Q: A phenylalanine sits in a loop of this ANTAR domain-containing protein, close to a helix bearing both nonpolar and charged side chains. What does such a site want from a 71-residue minibinder?

The target is: MEDAFRMAMVSVDDPTTDVKALPHSFLAVLPVTGASVSTLGDFLGSQTVSATDTSSAWLDELQFDLGEGPCWDALRLAAPVKETDLRGARGPARWPAFGRAVQDRDIASIFAFPLTLGSLRFGAVDLYSRVPLDLDGEQTRHASALASAVARRVLRDSIAATEFQDETTLSPFSRRQVHQATGVVLAQLDIDAEDALLLLQSRAFATESSVMSVADDVLAGRLIFTKDRGAIEVGS

The starting binder is: MSREEAERRRRAAIAAIQALLRRLANNDPQVGRDMRELLEEALRAAQKPNFSPLGLRLAEILAATFGRDLS

Predicted starting complex, target first:
């Protein structure tokens, strides 16, 4: 465990480590099922940087869409947020919409660790387990140390990524693709933007994918919404 | 934004970052090491001849936030 933690810290601190490997470092050290690294808020935008699995990515996108959940609380409090049993009597009360959305998923515990540097708060690491789980003090310290190292890497990469960017790209981590896909869907179906976004969200939930992934499919033409006799249908 | 306005903002951001780096050098080196490294990277990016409008925005935010933290 200590060897796994030291190895994970060395990997995260190494600037040559692929950013896609960052959330896997948490799986090496903690008994969680999946992990994600994301940016949140106006500084860097809200977007998944990397996730170990589709459930982790979906949990991020759900929280971005709702504006509610453990990652938002961790960002607001600048402190870890833990829910050791989502199905417990008090578990979902602080996140009523998030709790309802996850209640039929194979997700029993969730932890969020903020990405901060000084007073700058710009993201979170989300962890989940398929079973009720409590992280002890050592595990929490290890996760916090890993999250701090991840925060440094994400900020450094974000600064480097702004070099020579096209002005049509407003932010490297923005949800611009979701707004563009919403526009495509509202034009396809002649509906308003709120309903178009709801269709993207519904498709993401139905397919256990992220709204960002659904948006990418819409923009690429891999996913098309059409009306047939007044009913909305999904094609490819 | 005009090229002239962007250049004025760029110079102001560079100056603010340099002032912060000087303040960090005068404090405990263990405190603020991560801020210093990030500010150094932001400074290098801001000094390049073809910096982006997004990069300028990030440099300004970093300078303002860490300036508040160090005040």
């Amino acid at each position: 465990m200590e060897d796994a933690f030291r190895m994970a810290m060395v990997s995260v601190d190494d600037p040559t480590t692929d950013v896609k490997a960052l959330p896997h470092s948490f799986l090496a050290v903690l008994p969680v099922t999946g992990a994600s690294v994301s940016t949140l808020g106006d500084f860097l935008g809200s977007q998944t940087v990397s996730a170990t699995d589709t459930s982790s990515a979906w949990l991020d996108e759900l929280q971005f869409d709702l504006g509610e959940g453990p990652c938002w609380d961790a960002l607001r409090l600048a402190a870890p947020v833990k829910e050791t049993d989502l199905r417990g009597a008090r578990g979902p009360a602080r996140w009523p919409a998030f709790g309802r959305a996850v209640q039929d998923r194979d997700i029993a515990s969730i932890f969020a660790f903020p990405l901060t540097l000084g007073s700058l708060r710009f993201g979170a690491v989300d962890l989940y387990s398929r079973v009720p789980l409590d992280l002890d003090g050592e595990q929490t310290r290890h996760a916090s140390a890993l999250a701090s190292a991840v925060a440094r890497r994400v900020l450094r990469d974000s600064i480097a990524a702004t070099e020579f960017q096209d002005e049509t790209t407003l932010s490297p981590f923005s949800r611009r693709q979701v707004h563009q896909a919403t526009g495509v869907v509202l034009a396809q179906l002649d509906i308003d933007a709120e309903d178009a976004l709801l269709l993207l969200q519904s498709r993401a939930f139905a397919t256990e994918s992220s709204v960002m992934s659904v948006a990418d499919d819409v923009l690429a033409g891999r996913l098309i919404f059409t009306k047939d006799r007044g009913a909305i249908e999904v094609g490819s | 934004m005009s090229r002239e306005e962007a250049e004025r903002r760029r110079r102001a951001a560079i100056a603010a970052i340099q002032a912060l780096l000087r303040r960090l050098a005068n404090n405990d080196p263990q405190v603020g090491r991560d801020m210093r490294e990030l500010l150094e990277e932001a400074l290098r990016a801001a000094q390049k001849p073809n910096f982006s409008p997004l990069g300028l925005r990030l440099a300004e935010i970093l300078a303002a936030t860490f300036g508040r933290d160090l005040s």

A: The answers rest on computed structures and computed estimates of binding, none of them measured. Each mutant is built on the best binder so far, the incumbent, and compared with it.

Q: Is the mutant with N50T in a binder loop and D69Y in helix 3 predicted to gain or lose affinity?

A: Likely to lose a great deal, so the start remains the incumbent. N50 has no steady contact, but D69 hydrogen-bonds to target S119, including its backbone. A bulky tyrosine may not fit there, though the mutant cannot be placed reliably and neither replacement is isolated.

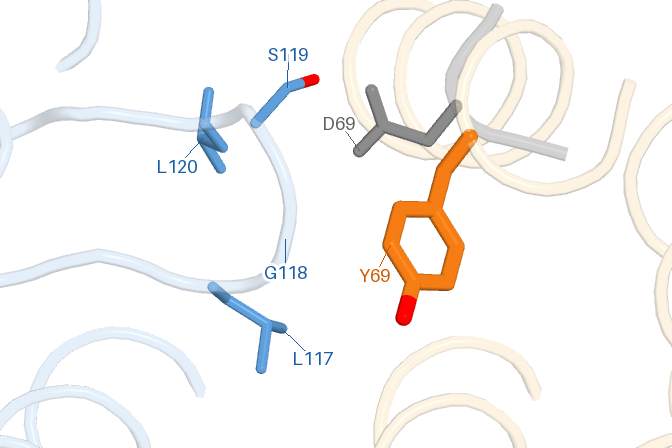
D69Y is shown by target L117, G118, S119 and L120, with the old side chain gray, the new one orange and target residues blue. Each close-up shows one of several predicted models, with close polar atoms joined by dashes; the text goes by what most predictions agree on, which may be fewer bonds.

Q: Verdict on D34N in helix 2 with L58Y in helix 3?

A: Strongly detrimental, by prediction, and the pair is dropped. D34 lies against target L117 and forms a salt bridge with R152, while binder L58 meets target F43 and T162. One replacement removes a charge and the other adds bulk, but there is no dependable model of the new contacts.

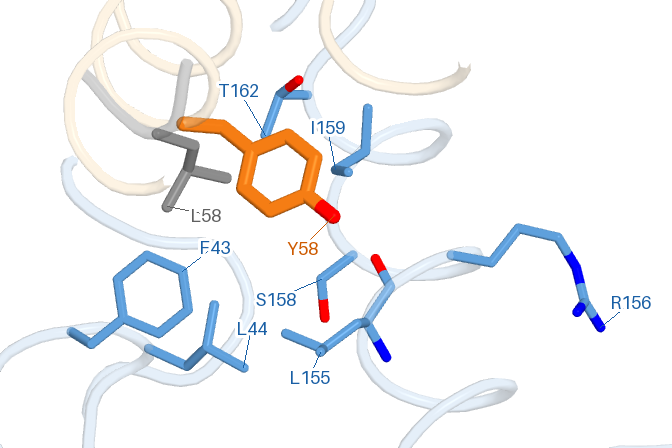
L58Y is shown near target F43, L44, I159 and T162, with the mutant laid onto the earlier design's pose.

Q: What's L58Y alone likely to do to binding?

A: It is predicted to enhance it greatly, making this the incumbent. Tyrosine keeps target F43 and T162 and adds L44, S158 and I159, so its ring probably fills space between the target's loop and helix that leucine cannot. That points to D34N as the problem in the previous pair.

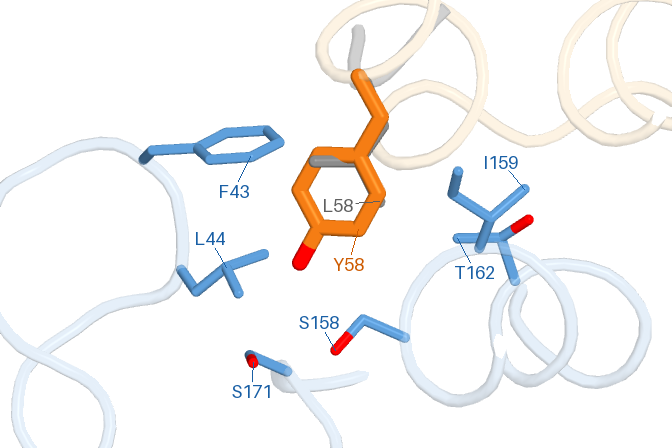
L58Y is shown among target F43, L44, S158, I159 and T162.

Q: Does predicted affinity rise or fall with A45V in helix 2 and G55A in helix 3?

A: It likely rises, and both carry forward. A45 only grazes target T162, whereas valine rests on I159 and E163, and binder R44 gains a salt bridge to target E163. Position 55 skims target T162 either way. Valine may improve packing and alanine may steady the helix, but their shares cannot be separated.

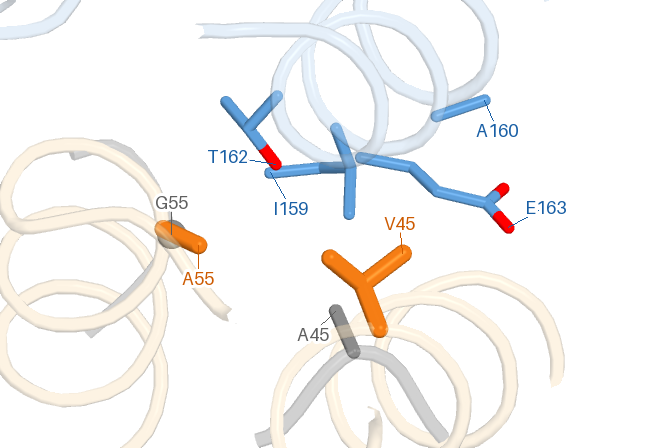
A45V and G55A are shown beside target I159, A160, T162 and E163.

Q: Your verdict on S52N, in the loop before helix 3?

A: Predicted neutral, so serine stays. Both residues hydrogen-bond to the backbone of target T162. Asparagine trades packing against target Q165 for a hydrogen bond to it, apparently an even exchange.

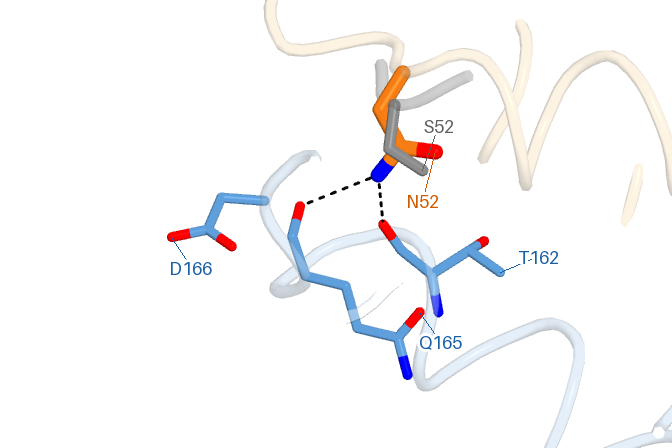
S52N is shown with target T162, Q165 and D166.

Q: What are D34W and, in helix 3, I61N likely to do?

A: They are expected to diminish binding, so neither is kept. Tryptophan still touches target L117 and R152 but loses the salt bridge. Asparagine still meets target F43, though a polar amide probably suits that ring less than isoleucine does. Either could be responsible.

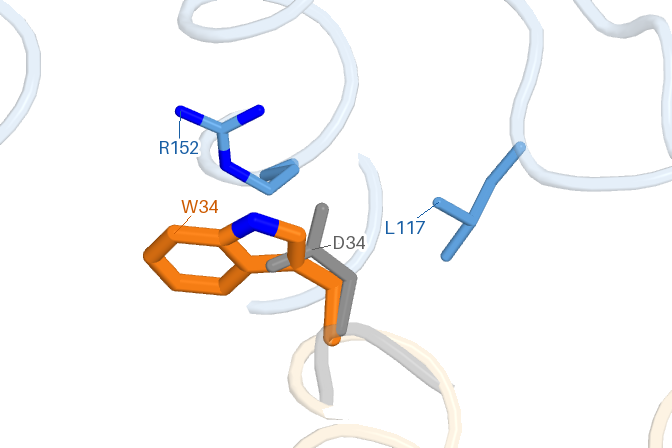
D34W is shown next to target L117 and R152.

Q: Is L38I, in helix 2, predicted to gain or lose affinity?

A: It is expected to gain, and joins the incumbent. Leucine contacts target L155 and I159; isoleucine keeps L155 and exchanges I159 for L117 and R156. Branching nearer the backbone seems to fit this patch better, even though binder R33 now sits near the like charge of target R152.

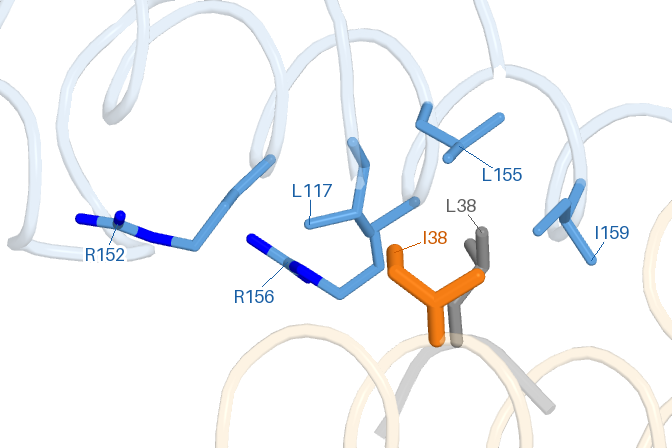
L38I is shown among target L117, R152, L155, R156 and I159.

Q: Verdict on R44T with V45I, both in helix 2?

A: Detrimental in the prediction, so the incumbent stands. Threonine gives up the salt bridge to target E163. Isoleucine only brushes target I159 and T162, where valine sits against I159 and E163, and binder L62 loses target F43. Lost charge pairing and poorer fit may both contribute.

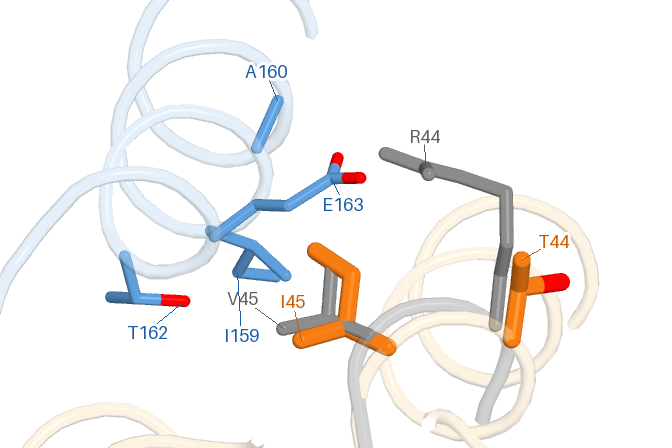
R44T and V45I are shown by target I159, A160, T162 and E163.

Q: What's L54I, early in helix 3, likely to do?

A: Likely nothing, and leucine remains. Isoleucine retains target T162 and loses P172, which suggests the latter contact matters little.

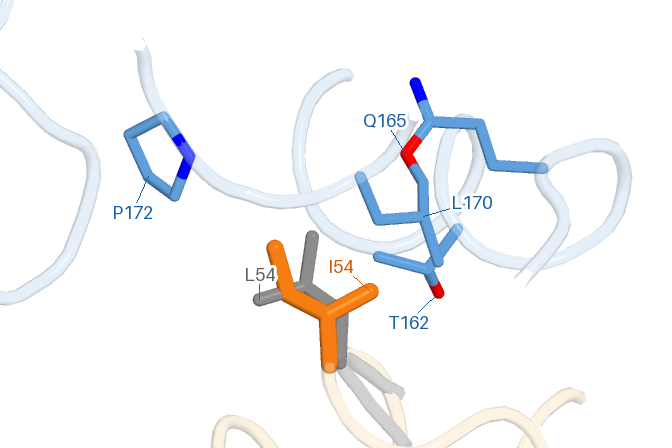
L54I is shown with target T162, Q165, L170 and P172.

Q: Is a gain or loss expected from A6F in helix 1 with P29T in the following loop?

A: A gain in predicted affinity, and both enter the incumbent. Neither position has a steady target contact before or after, so direct contacts don't explain it. Elsewhere, binder M35 picks up target L117, binder E37 meets target R152, and binder E41 forms a salt bridge with target R156. Binder R33 is no longer close to target R152, while binder K48 loses its bridge to target E163. Any effect is presumably indirect.

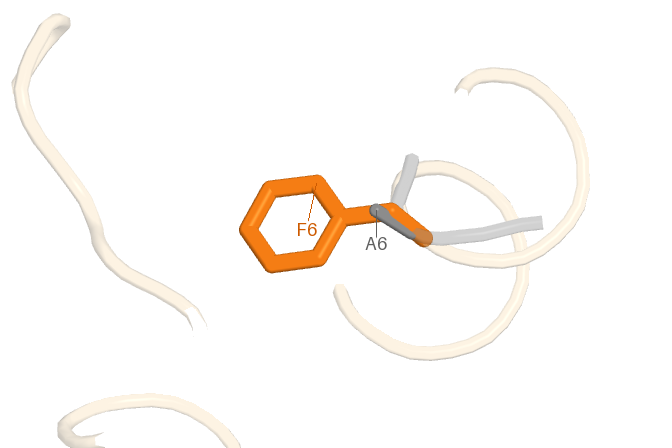
A6F is shown with no target residue close enough to draw.

Q: And the verdict on L54Y?

A: Computed as neutral, so it is not adopted. Leucine touches target T162 and L170. Tyrosine reaches target T162, Q165, D166 and E167 and hydrogen-bonds to Q165, while binder V45 loses target I159. Extra contact with this polar loop seems to bring no net benefit.

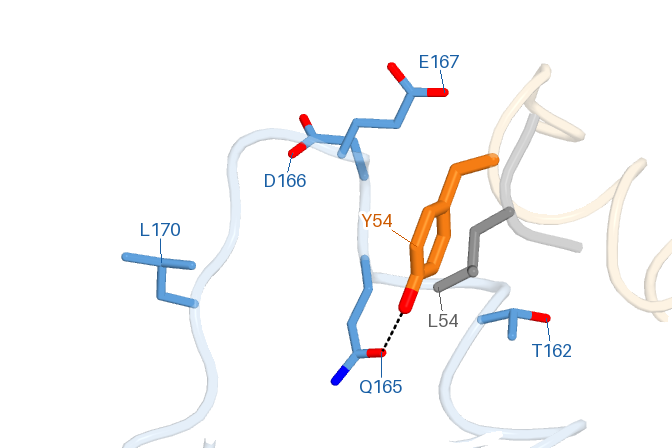
L54Y is shown beside target T162, Q165, D166, E167 and L170.

Q: What is L54I likely to do when paired with its helix 3 neighbor P53E?

A: Probably little, leaving the incumbent unchanged. Glutamate loses proline's contact with target E167, and isoleucine only skims target T162, Q165 and T169. This edge of the interface appears to tolerate looser packing.

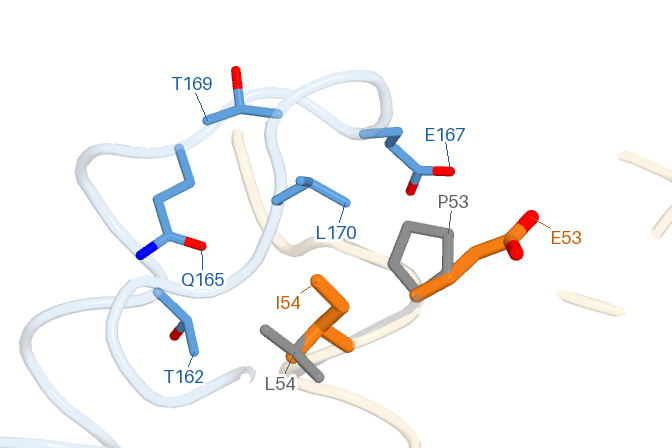
P53E and L54I are shown near target T162, Q165, E167, T169 and L170.

Q: Is Q30Y, in helix 2, expected to gain or lose affinity?

A: Likely neither, and glutamine stays. Neither side chain makes lasting contact with the target, so the ring presumably has nothing to grip.

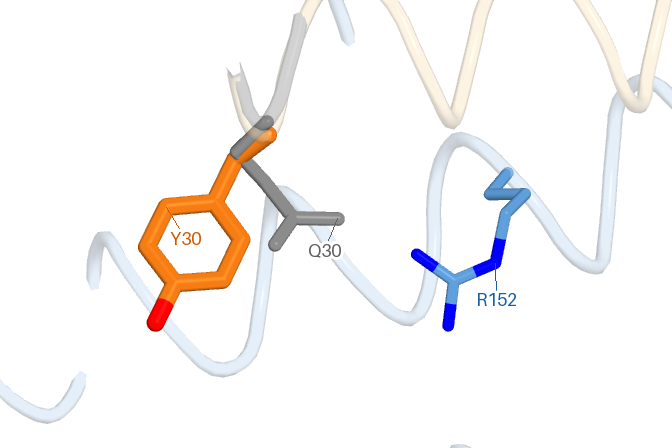
Q30Y is shown with target R152.

Q: Verdict on V31A, next along that helix?

A: Neutral by prediction, so valine is retained. It only grazes target L117 and G118, and alanine still grazes L117, so there seems little packing to lose.

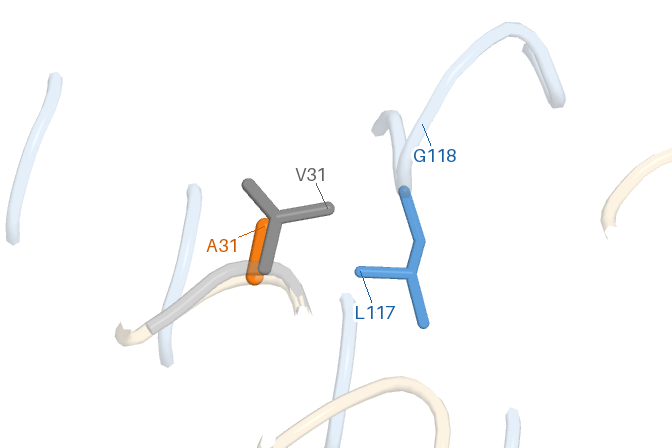
V31A is shown by target L117 and G118.

Q: What are D34G and S52K together likely to do to binding?

A: Likely nothing, and neither carries forward. Glycine gives up the salt bridge to target R152 and most contact with it and L117. Binder E37 and M35 also lose their respective holds on those two residues. Lysine lies against target Q165, where serine only brushes T162. It may compensate, but the D34 bridge looks dispensable in this incumbent, so lost charge alone doesn't account for the earlier mutants at 34.

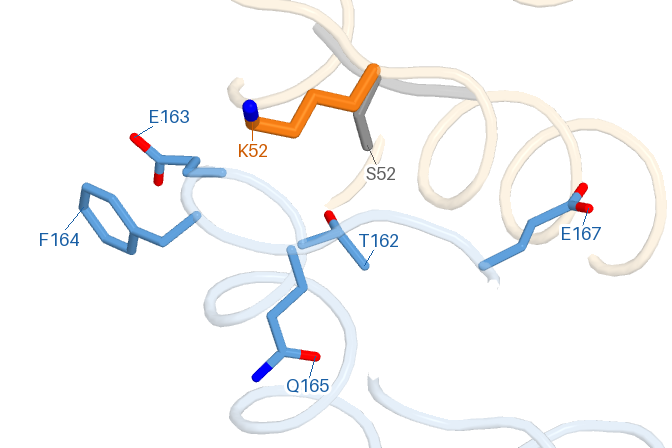
S52K is shown near target T162, E163, F164, Q165 and E167.

Q: Is Q18E in helix 1, combined with L54I, predicted to gain or lose affinity?

A: Predicted affinity holds, as does the incumbent. Position 18 has no steady target contact either way. Isoleucine keeps target T162 and swaps L170 for S171, again suggesting a permissive position.

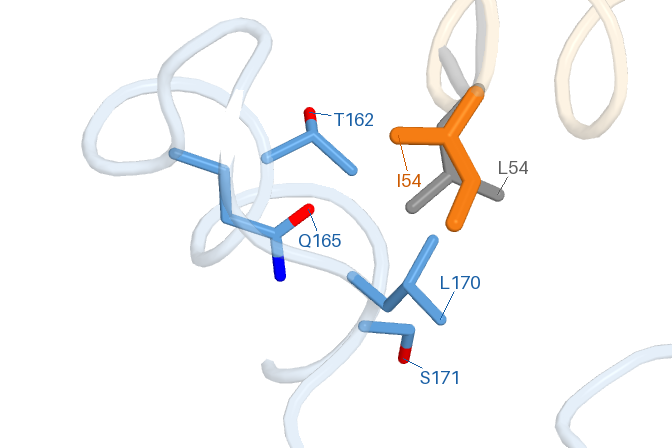
L54I is shown beside target T162, Q165, L170 and S171.

Q: Verdict on P53E with A55G?

A: Predicted neutral, so proline and alanine remain. Their respective contacts with target E167 and T162 both fade to a light touch, while binder S52 regains a hydrogen bond to the target's T162 backbone. The methyl group at 55 seems inessential, at least in this pairing.

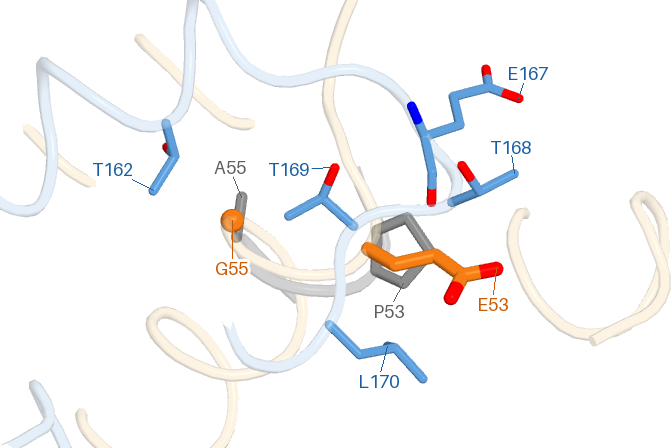
P53E and A55G are shown with target T162, E167, T168, T169 and L170.

Q: What's E37K in helix 2, together with Y58E, likely to do?

A: The pair is predicted to weaken binding, so both are dropped. E37 forms salt bridges with target R152 and R156; lysine shares their charge and makes no steady contact. Glutamate at 58 keeps target F43 and hydrogen-bonds to T162 but loses L44 and I159. Binder R57 also loses its hydrogen bond to the target's F43 backbone. Reversing one charge and putting another in a largely nonpolar patch are both plausible costs.

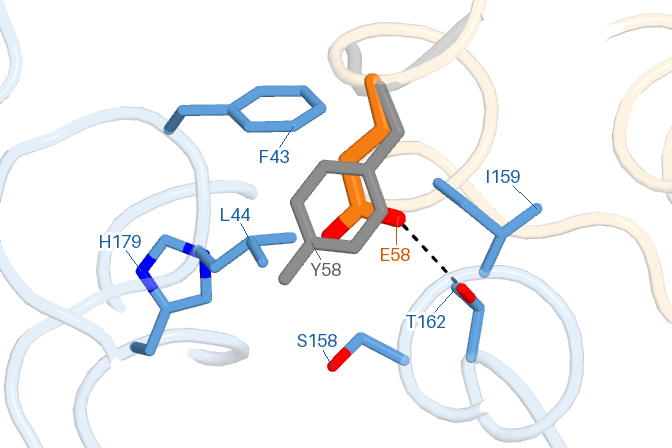
Y58E is shown near target F43, L44, I159 and T162, with the old binder laid onto the new pose.

Q: Which design comes out best overall?

A: The incumbent carrying A6F, P29T, L38I, A45V, G55A and L58Y. It is predicted to bind far better than the start, with a confidently modelled interface.

Its sequence is: MSREEFERRRRAAIAAIQALLRRLANNDTQVGRDMREILEEALRVAQKPNFSPLALRYAEILAATFGRDLS

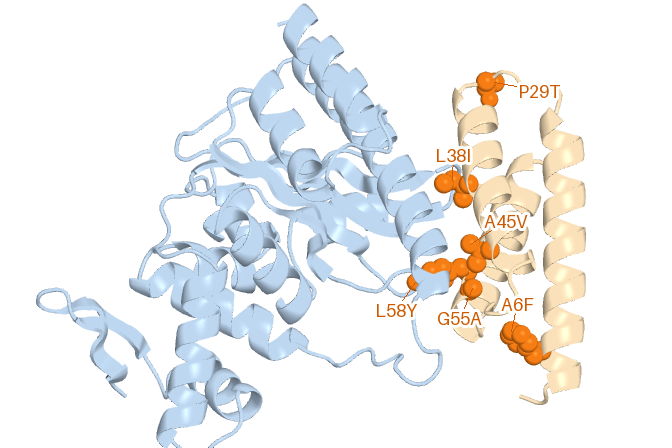
The whole final complex is shown with the target pale blue, the binder pale orange and side chains that differ from the start as orange spheres.

Q: So what does this target want from a binder?

A: The predictions favor a well-fitted nonpolar center supplied by helices 2 and 3. The clearest preferences are tyrosine at 58, spanning target F43, L44, I159 and T162, and isoleucine at 38 against target L117, L155 and R156. Valine at 45 and alanine at 55 are favored as a pair, as are F6 and T29 away from the interface. Binder I61 and L62 add nonpolar cover for target F43, and binder F66 does so for target L117 and L120, though none is varied alone.

Around that center, the favored design matches charges: binder D34, E37 and E41 face the target's R152 and R156 patch, and binder R44 faces target E163. Binder D69 hydrogen-bonds to target S119. Binder positions 30, 31 and 52 to 54 accept the replacements tried without predicted gain.

The warnings all come from paired replacements, so they are less certain. The predictions disfavor mutants that put a charge at 58 with lysine at 37, asparagine at 61 with tryptophan at 34, threonine at 44 with isoleucine at 45, or tyrosine at 69 with threonine at 50. They also disfavor asparagine at 34 alongside Y58.